Designing a minibinder against a C2 domain from Cellia

Let's begin with a phenylalanine. It sat on a strand of our target, a C2 domain-containing protein from Cellia, and offered its ring to a strand and a loop of a 63-residue minibinder.

Here is the target: MGLPDPFARILVEGTTQEYTTEICKASLDPRWNSHYDLFLGKNDNIIISIYNHRKLHKRQAFLGCVRIVASGIQLLRDTGCKYLLVSLIGKILLHLRQQGTSKVSFGVCDM

And here is the starting binder: EEEDEDEFLAVIFALPVDEDSDEVLVFITKLNEDATEDDVTETTMPLEEAEKLTEKAVKKYLQ

That ring was the target's Phe62. Nearby, the binder's first strand ran along the target's Leu85 to Ser87, and its helix reached the target's Leu28 and Leu88. All structures here were computed, and each mutation's effect was inferred from those models, not measured. Every candidate was made from the best design so far, and its mutations, always in the binder, were kept only if the prediction improved.

We start with D18M/E19H, which appeared inconsequential for predicted binding. Both sat in a loop. Methionine, like the aspartate before it, only grazed the target's Leu75. Histidine removed a negative charge near the target's Asp78 and touched that residue and Thr79, but gave up Leu75. Perhaps the trade was even, and we kept the starting design.

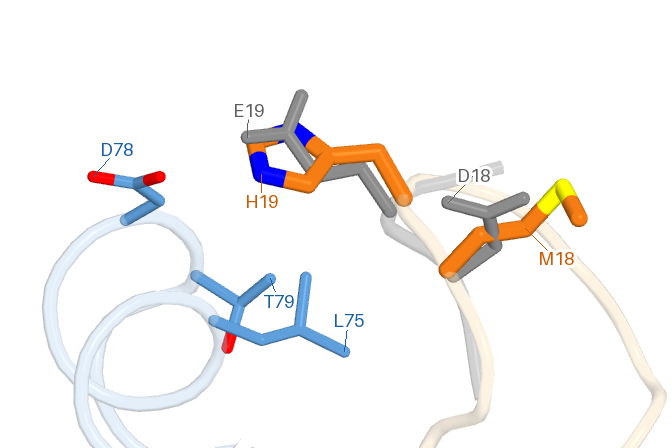
D18M/E19H near the target's Leu75, Asp78 and Thr79, with old side chains gray, new ones orange and target residues blue. Only one of the repeated predictions is pictured each time, with dashes for its possible hydrogen bonds; the text goes by what most predictions agree on, which may be fewer bonds.

For modelled binding, I12V/F27Q was very harmful. Ile12, in the binder's first strand, had hydrogen-bonded to the target's Ser87, while Phe27, in the second, had rested on the target's Val66. The variant had no reliable pose, but replacing a ring with a polar amide plausibly cost that hydrophobic contact.

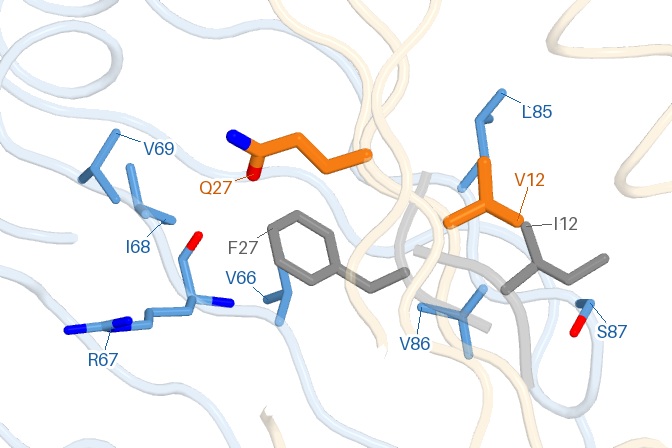
I12V/F27Q with the target's Val66, Arg67 and Ser87.

The V11S/F27L variant was predicted to bind far less strongly than the best design so far. The binder's Val11 had nestled against the target's Leu63, Gly64 and Leu88, a greasy setting for serine. Leucine kept position 27 hydrophobic, though not aromatic. With no trustworthy pose, we could blame neither separately.

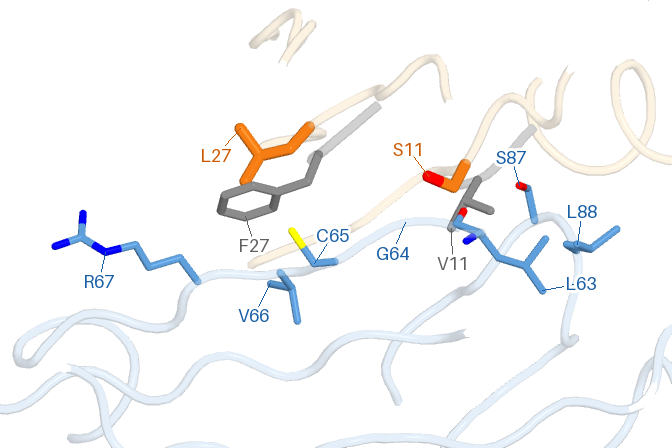
V11S/F27L laid onto the earlier design's pose, by the target's Leu63, Val66 and Leu88.

P16D/F27L greatly hindered predicted binding and left the binder's placement uncertain. Pro16, ending the binder's first strand, had touched the target's Leu75 and Lys82. Aspartate might suit a lysine but hardly a leucine, and the ring at binder position 27 was gone again.

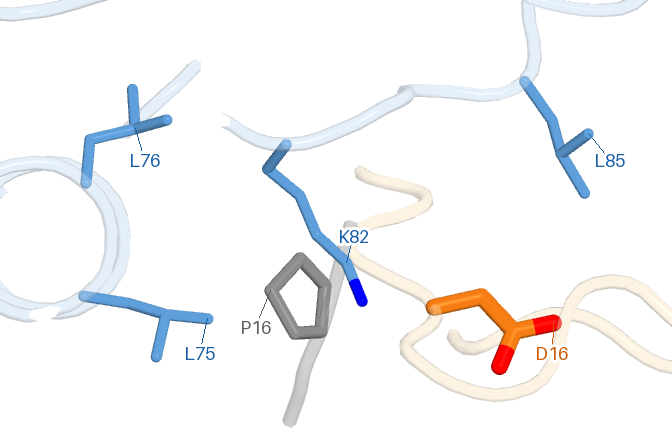
P16D beside the target's Leu75 and Lys82.

L15F/T29N made the binder bind worse in the model, with no settled pose. Its Leu15 had fitted among the target's Val66, Ile68 and Leu84, where a rigid ring may have been too bulky. Its Thr29 had leaned on the target's Phe62, and asparagine lacks threonine's methyl group.

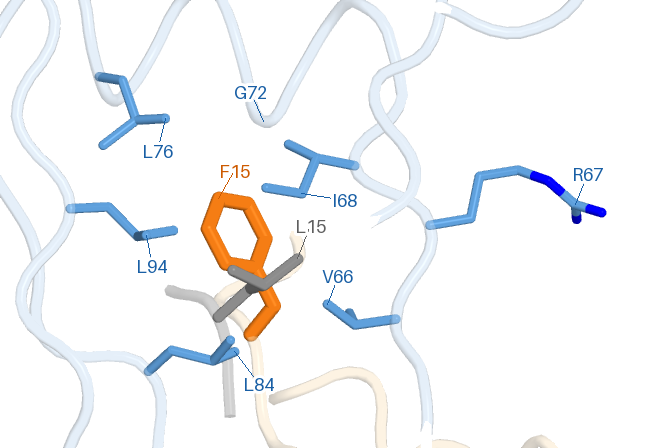
L15F among the target's Val66, Ile68 and Leu84.

V40I/A50P/V58P appeared highly detrimental to computed binding. Val40, in a binder loop, had touched the target's Phe62, whereas Ala50 and Val58, in the helix, had only brushed the target. No dependable pose emerged. Proline cannot donate a backbone hydrogen bond, so I suspect damage to the helix itself.

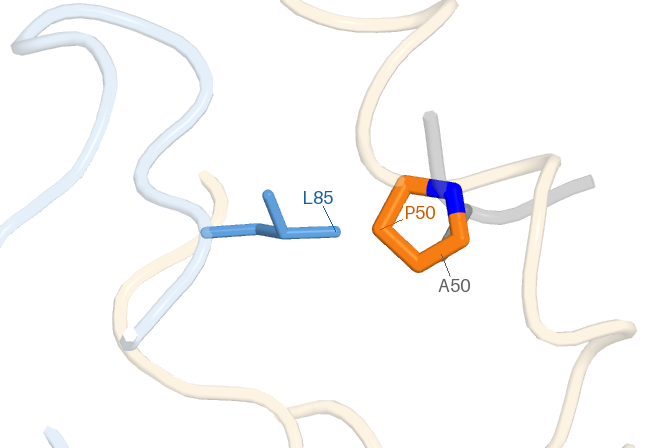
A50P laid onto the earlier design's pose, near the target's Leu85.

For predicted binding, V40Y/L62W was very harmful. The binder's Val40 and Leu62 had met the target's Phe62 and Leu28, respectively. Large aromatics may have crowded these contacts, although the model could not place the variant well enough to say.

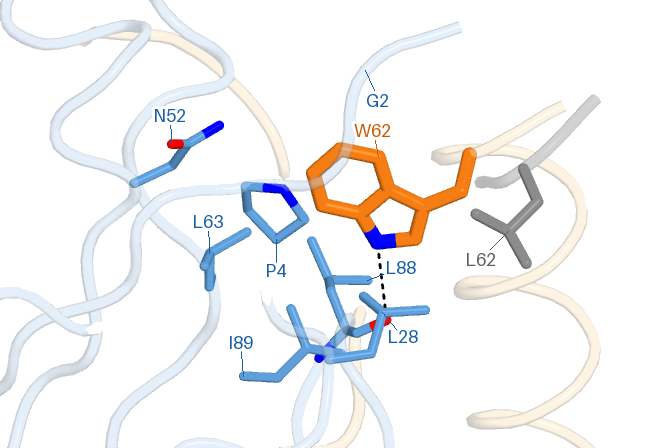
L62W near the target's Pro4, Leu28 and Leu88.

The P16Y/T54Y/V58L variant seemed, in the model, to bind less strongly than the best design so far. All three side chains grew, including the helix's Thr54, which had lain against the target's Ser87. Crowding was one possibility, but there was no firm pose to inspect.

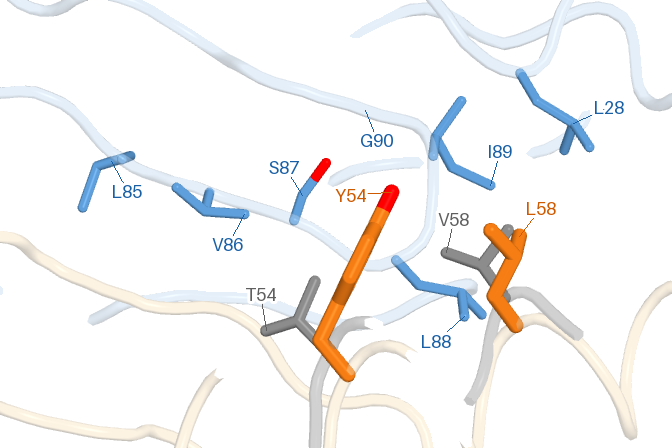
T54Y/V58L by the target's Leu28, Ser87 and Leu88.

L15F/E37D hindered modelled binding, and the pose was again unresolved. The ring returned to binder position 15. Glu37, in a binder loop, had hydrogen-bonded to the target's Ser49 and lain across Phe62 and Cys65. Aspartate, one carbon shorter, may not have reached.

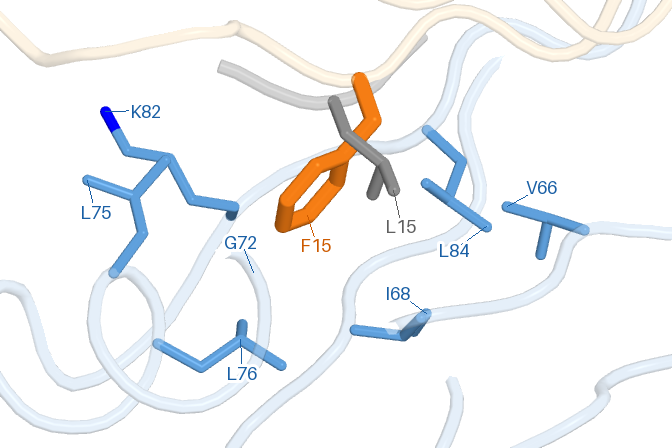
L15F with the target's Val66, Ile68 and Leu84.

F13L/F27Q/V58A made predicted binding much worse. The binder's Phe13 had been deeply engaged, touching the target's Ile50, Val66, Leu84 and Val86, among others. Removing both rings while trimming the helix plausibly stripped away too much hydrophobic surface, though no credible pose was available to confirm it.

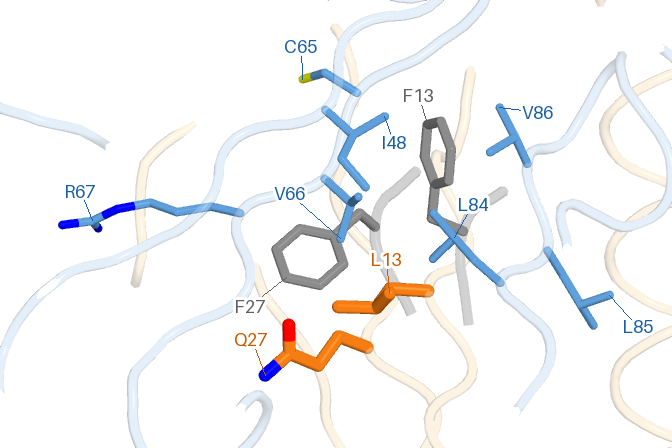
F13L/F27Q beside the target's Val66, Leu84 and Val86.

L31D/L62M appeared detrimental to predicted binding, with no clear pose. The binder's Leu31 had paired with the target's Leu63, and its Leu62 with the target's Leu28. Methionine was a mild substitution, so a charge facing leucine was the likelier, though unproven, problem.

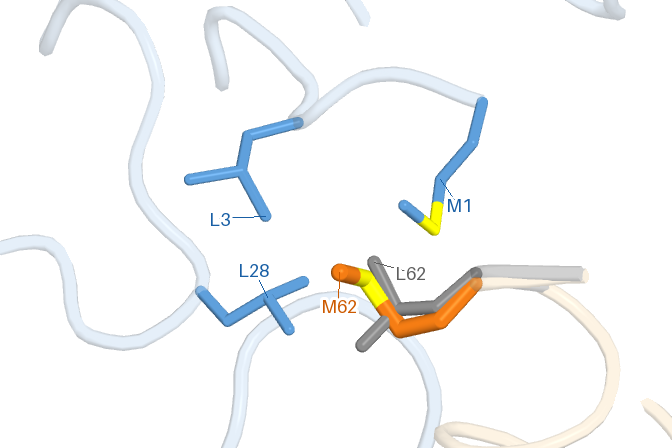
L62M near the target's Met1, Leu3 and Leu28.

For computed binding, I12S/F27Y was beneficial, and it became the best design so far. Tyr27 kept the ring on the target's Val66, spread onto Cys65 and Arg67, and hydrogen-bonded to the Arg67 backbone. Ser12 gave up isoleucine's bonds to the target's Ser87 and made only light contact.

Notice that the strand pairing shifted. The binder's Phe13 and Leu15 now formed backbone hydrogen bonds with the target's Val86 and Leu84, while losing their packing on Val66 and Ile68, respectively. Either mutation, or both, could have driven this rearrangement.

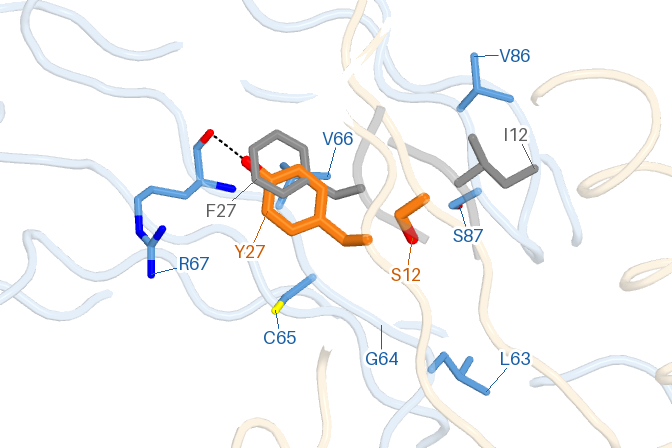
I12S/F27Y with the target's Cys65, Val66, Arg67 and Ser87.

The F13M/T54I variant was expected to bind far less strongly than the best design so far, and it lacked a convincing pose. The binder's Phe13 had packed against the target's Val86, and its Thr54 had just skimmed Val86 and Ser87. Those contacts alone did not explain so large a drop.

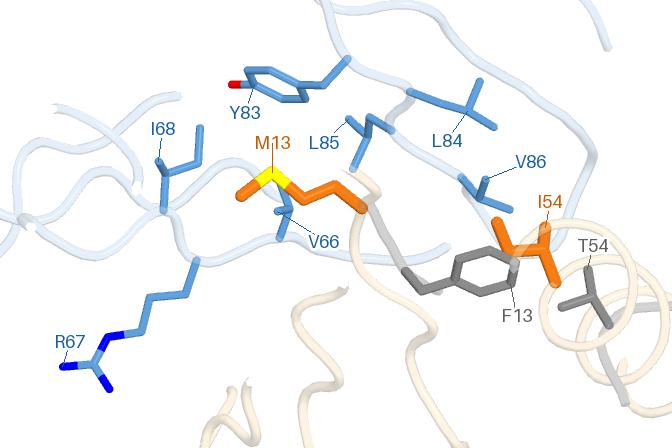
F13M/T54I near the target's Val66, Leu84 and Val86.

F13M/V58R helped predicted binding and was carried forward. Met13 preserved both the backbone pairing and the packing with the target's Val86. Where valine had simply touched the target's Leu88, Arg58 kept that contact, hydrogen-bonded to the backbones of Leu28 and Leu88, and formed a salt bridge with Asp29. Arginine's long stem and charged tip seemed well suited to these target loops. Since the previous candidate also carried F13M, the gap between them pointed to binder positions 54 and 58.

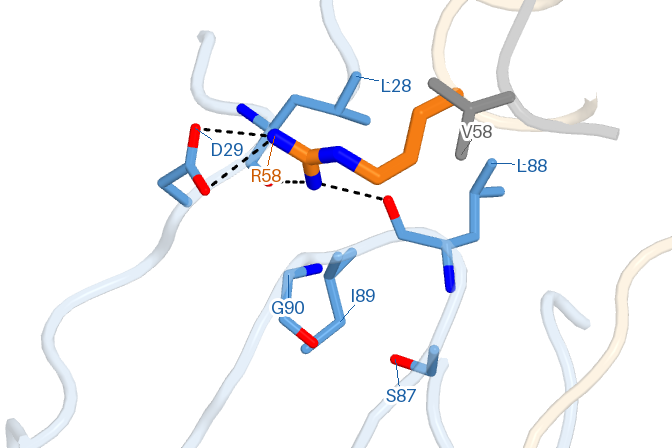
V58R with the target's Leu28, Asp29 and Leu88.

M13V/Y27F made the binder bind much worse in the model. Val13 retained the contacts with the target's Val86. Phe27 stayed on the target's Val66 and Arg67, but lost Cys65 and the hydrogen bond to the Arg67 backbone. The salt bridge from the binder's Glu42 to that arginine also disappeared. This suggested that the tyrosine hydroxyl mattered, although valine may have shared the blame.

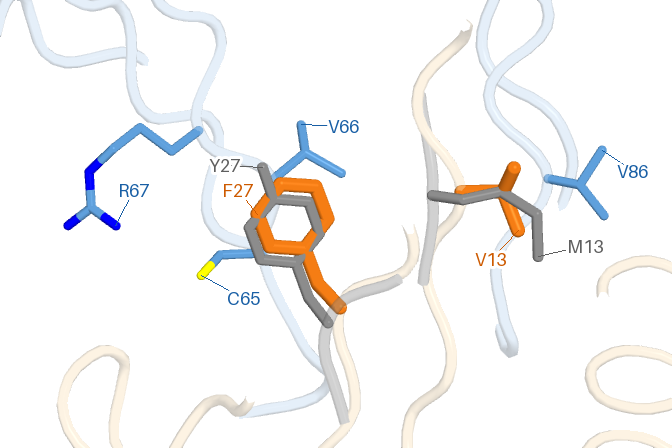
M13V/Y27F by the target's Cys65, Val66, Arg67 and Val86.

E19G/N32K/E51M appeared beneficial to predicted binding, and we kept all three. Binder loop positions 19 and 32 had no stable target contact before or after. In the helix, Met51 reached the target's Val86, where glutamate had made no lasting contact. That hydrophobic addition was the most visible explanation, though it was never tested alone. The gain came even as the binder's Glu33 and Asp34 let go of the target's Arg59.

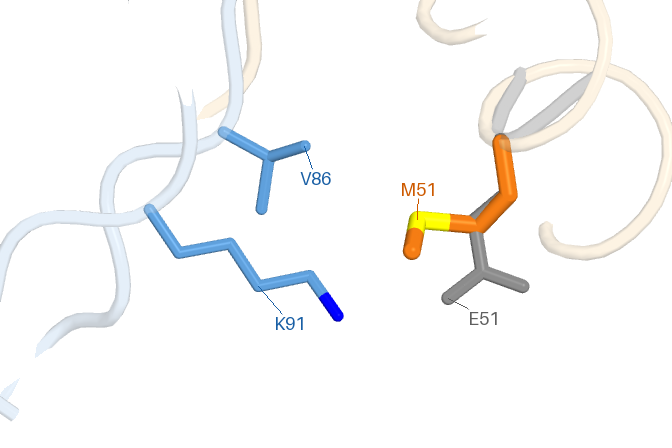
E51M near the target's Val86 and Lys91.

For modelled binding, E37D/E42K/Q63Y was very harmful. The binder's Glu37 had by now been bridging to the target's Arg9 and hydrogen-bonding to Ser49 and Tyr51. Aspartate kept only the packing on the target's Phe62. Lys42, in the third strand, put a positive charge beside the target's Arg67 in place of a salt bridge, and the terminal Tyr63 lost a backbone bond to the target's Met1. The binder's Arg58 also parted from the target's Asp29. New packing on the target's Leu63 and Leu88 apparently could not compensate.

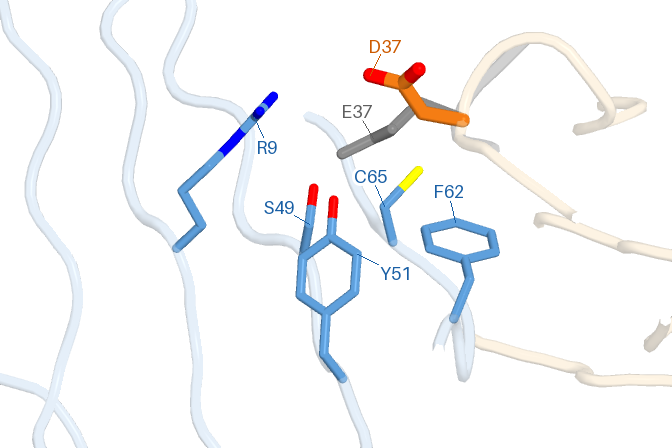
E37D with the target's Arg9, Ser49, Tyr51 and Phe62.

The A10Y/T29E variant was predicted to bind far less strongly than the best design so far, and could not be placed with confidence. The binder's Ala10 had only grazed the target's Leu63, perhaps leaving little room for tyrosine. Glutamate at binder position 29 brought a charge to where threonine had rested on the target's Phe62.

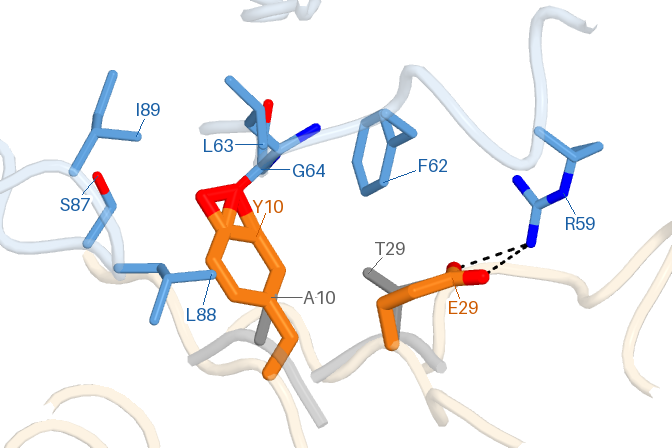
A10Y/T29E near the target's Phe62, Leu63 and Leu88.

L31Y/Y61V greatly hindered computed binding. Tyr31 traded leucine's contact with the target's Leu63 for packing on Gln60 and a hydrogen bond to Arg59. In the helix, Val61 touched the target's Leu28 and Leu88, but lost tyrosine's reach to Met1 and Pro4 and its hydrogen bond to Asn52. Either loss could have been costly.

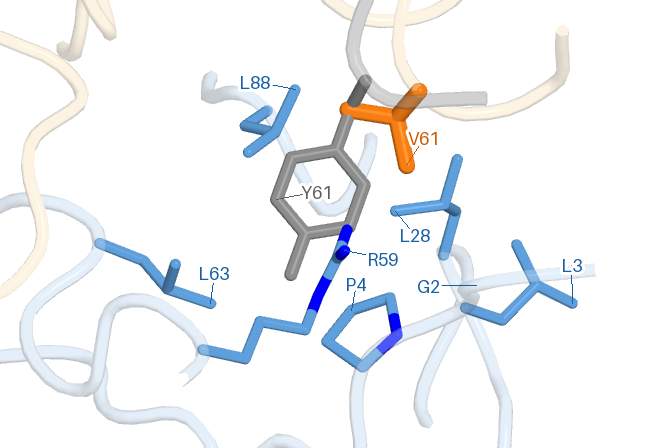
Y61V by the target's Pro4, Leu28 and Leu88.

So the best design overall carried I12S/F13M/E19G/F27Y/N32K/E51M/V58R. It was predicted to bind far better than the start, with a confidently modelled interface.

Here is its sequence: EEEDEDEFLAVSMALPVDGDSDEVLVYITKLKEDATEDDVTETTMPLEEAMKLTEKARKKYLQ

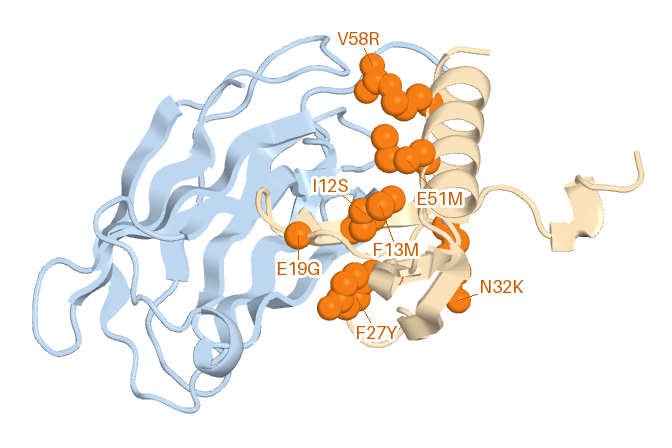
The final complex, with the target pale blue, the binder pale orange and side chains that differ from the start as orange spheres.

What, then, did this target want? Remember that no mutation was tested alone. The predictions favored a binder strand, from positions 13 to 17, paired with the backbone of the target's Val86, Leu84 and Lys82, with a small serine at 12 and methionines at 13 and 51 against the target's Val86. They favored tyrosines at binder positions 27 and 61, each combining packing with a hydrogen bond. They also favored complementary charges with enough reach: the binder's Arg58 for the target's Asp29, and its Glu37 and Glu42 for the target's Arg9 and Arg67.

The predictions went against candidates with prolines in the helix, a nonaromatic residue at binder position 27, a shorter acid at 37, a positive charge at 42, or extra bulk at 10, 15 or 54. And around the target's Phe62, where we began, and its neighbor Leu63, they favored keeping the binder's modest, uncharged Thr29, Leu31 and Val40.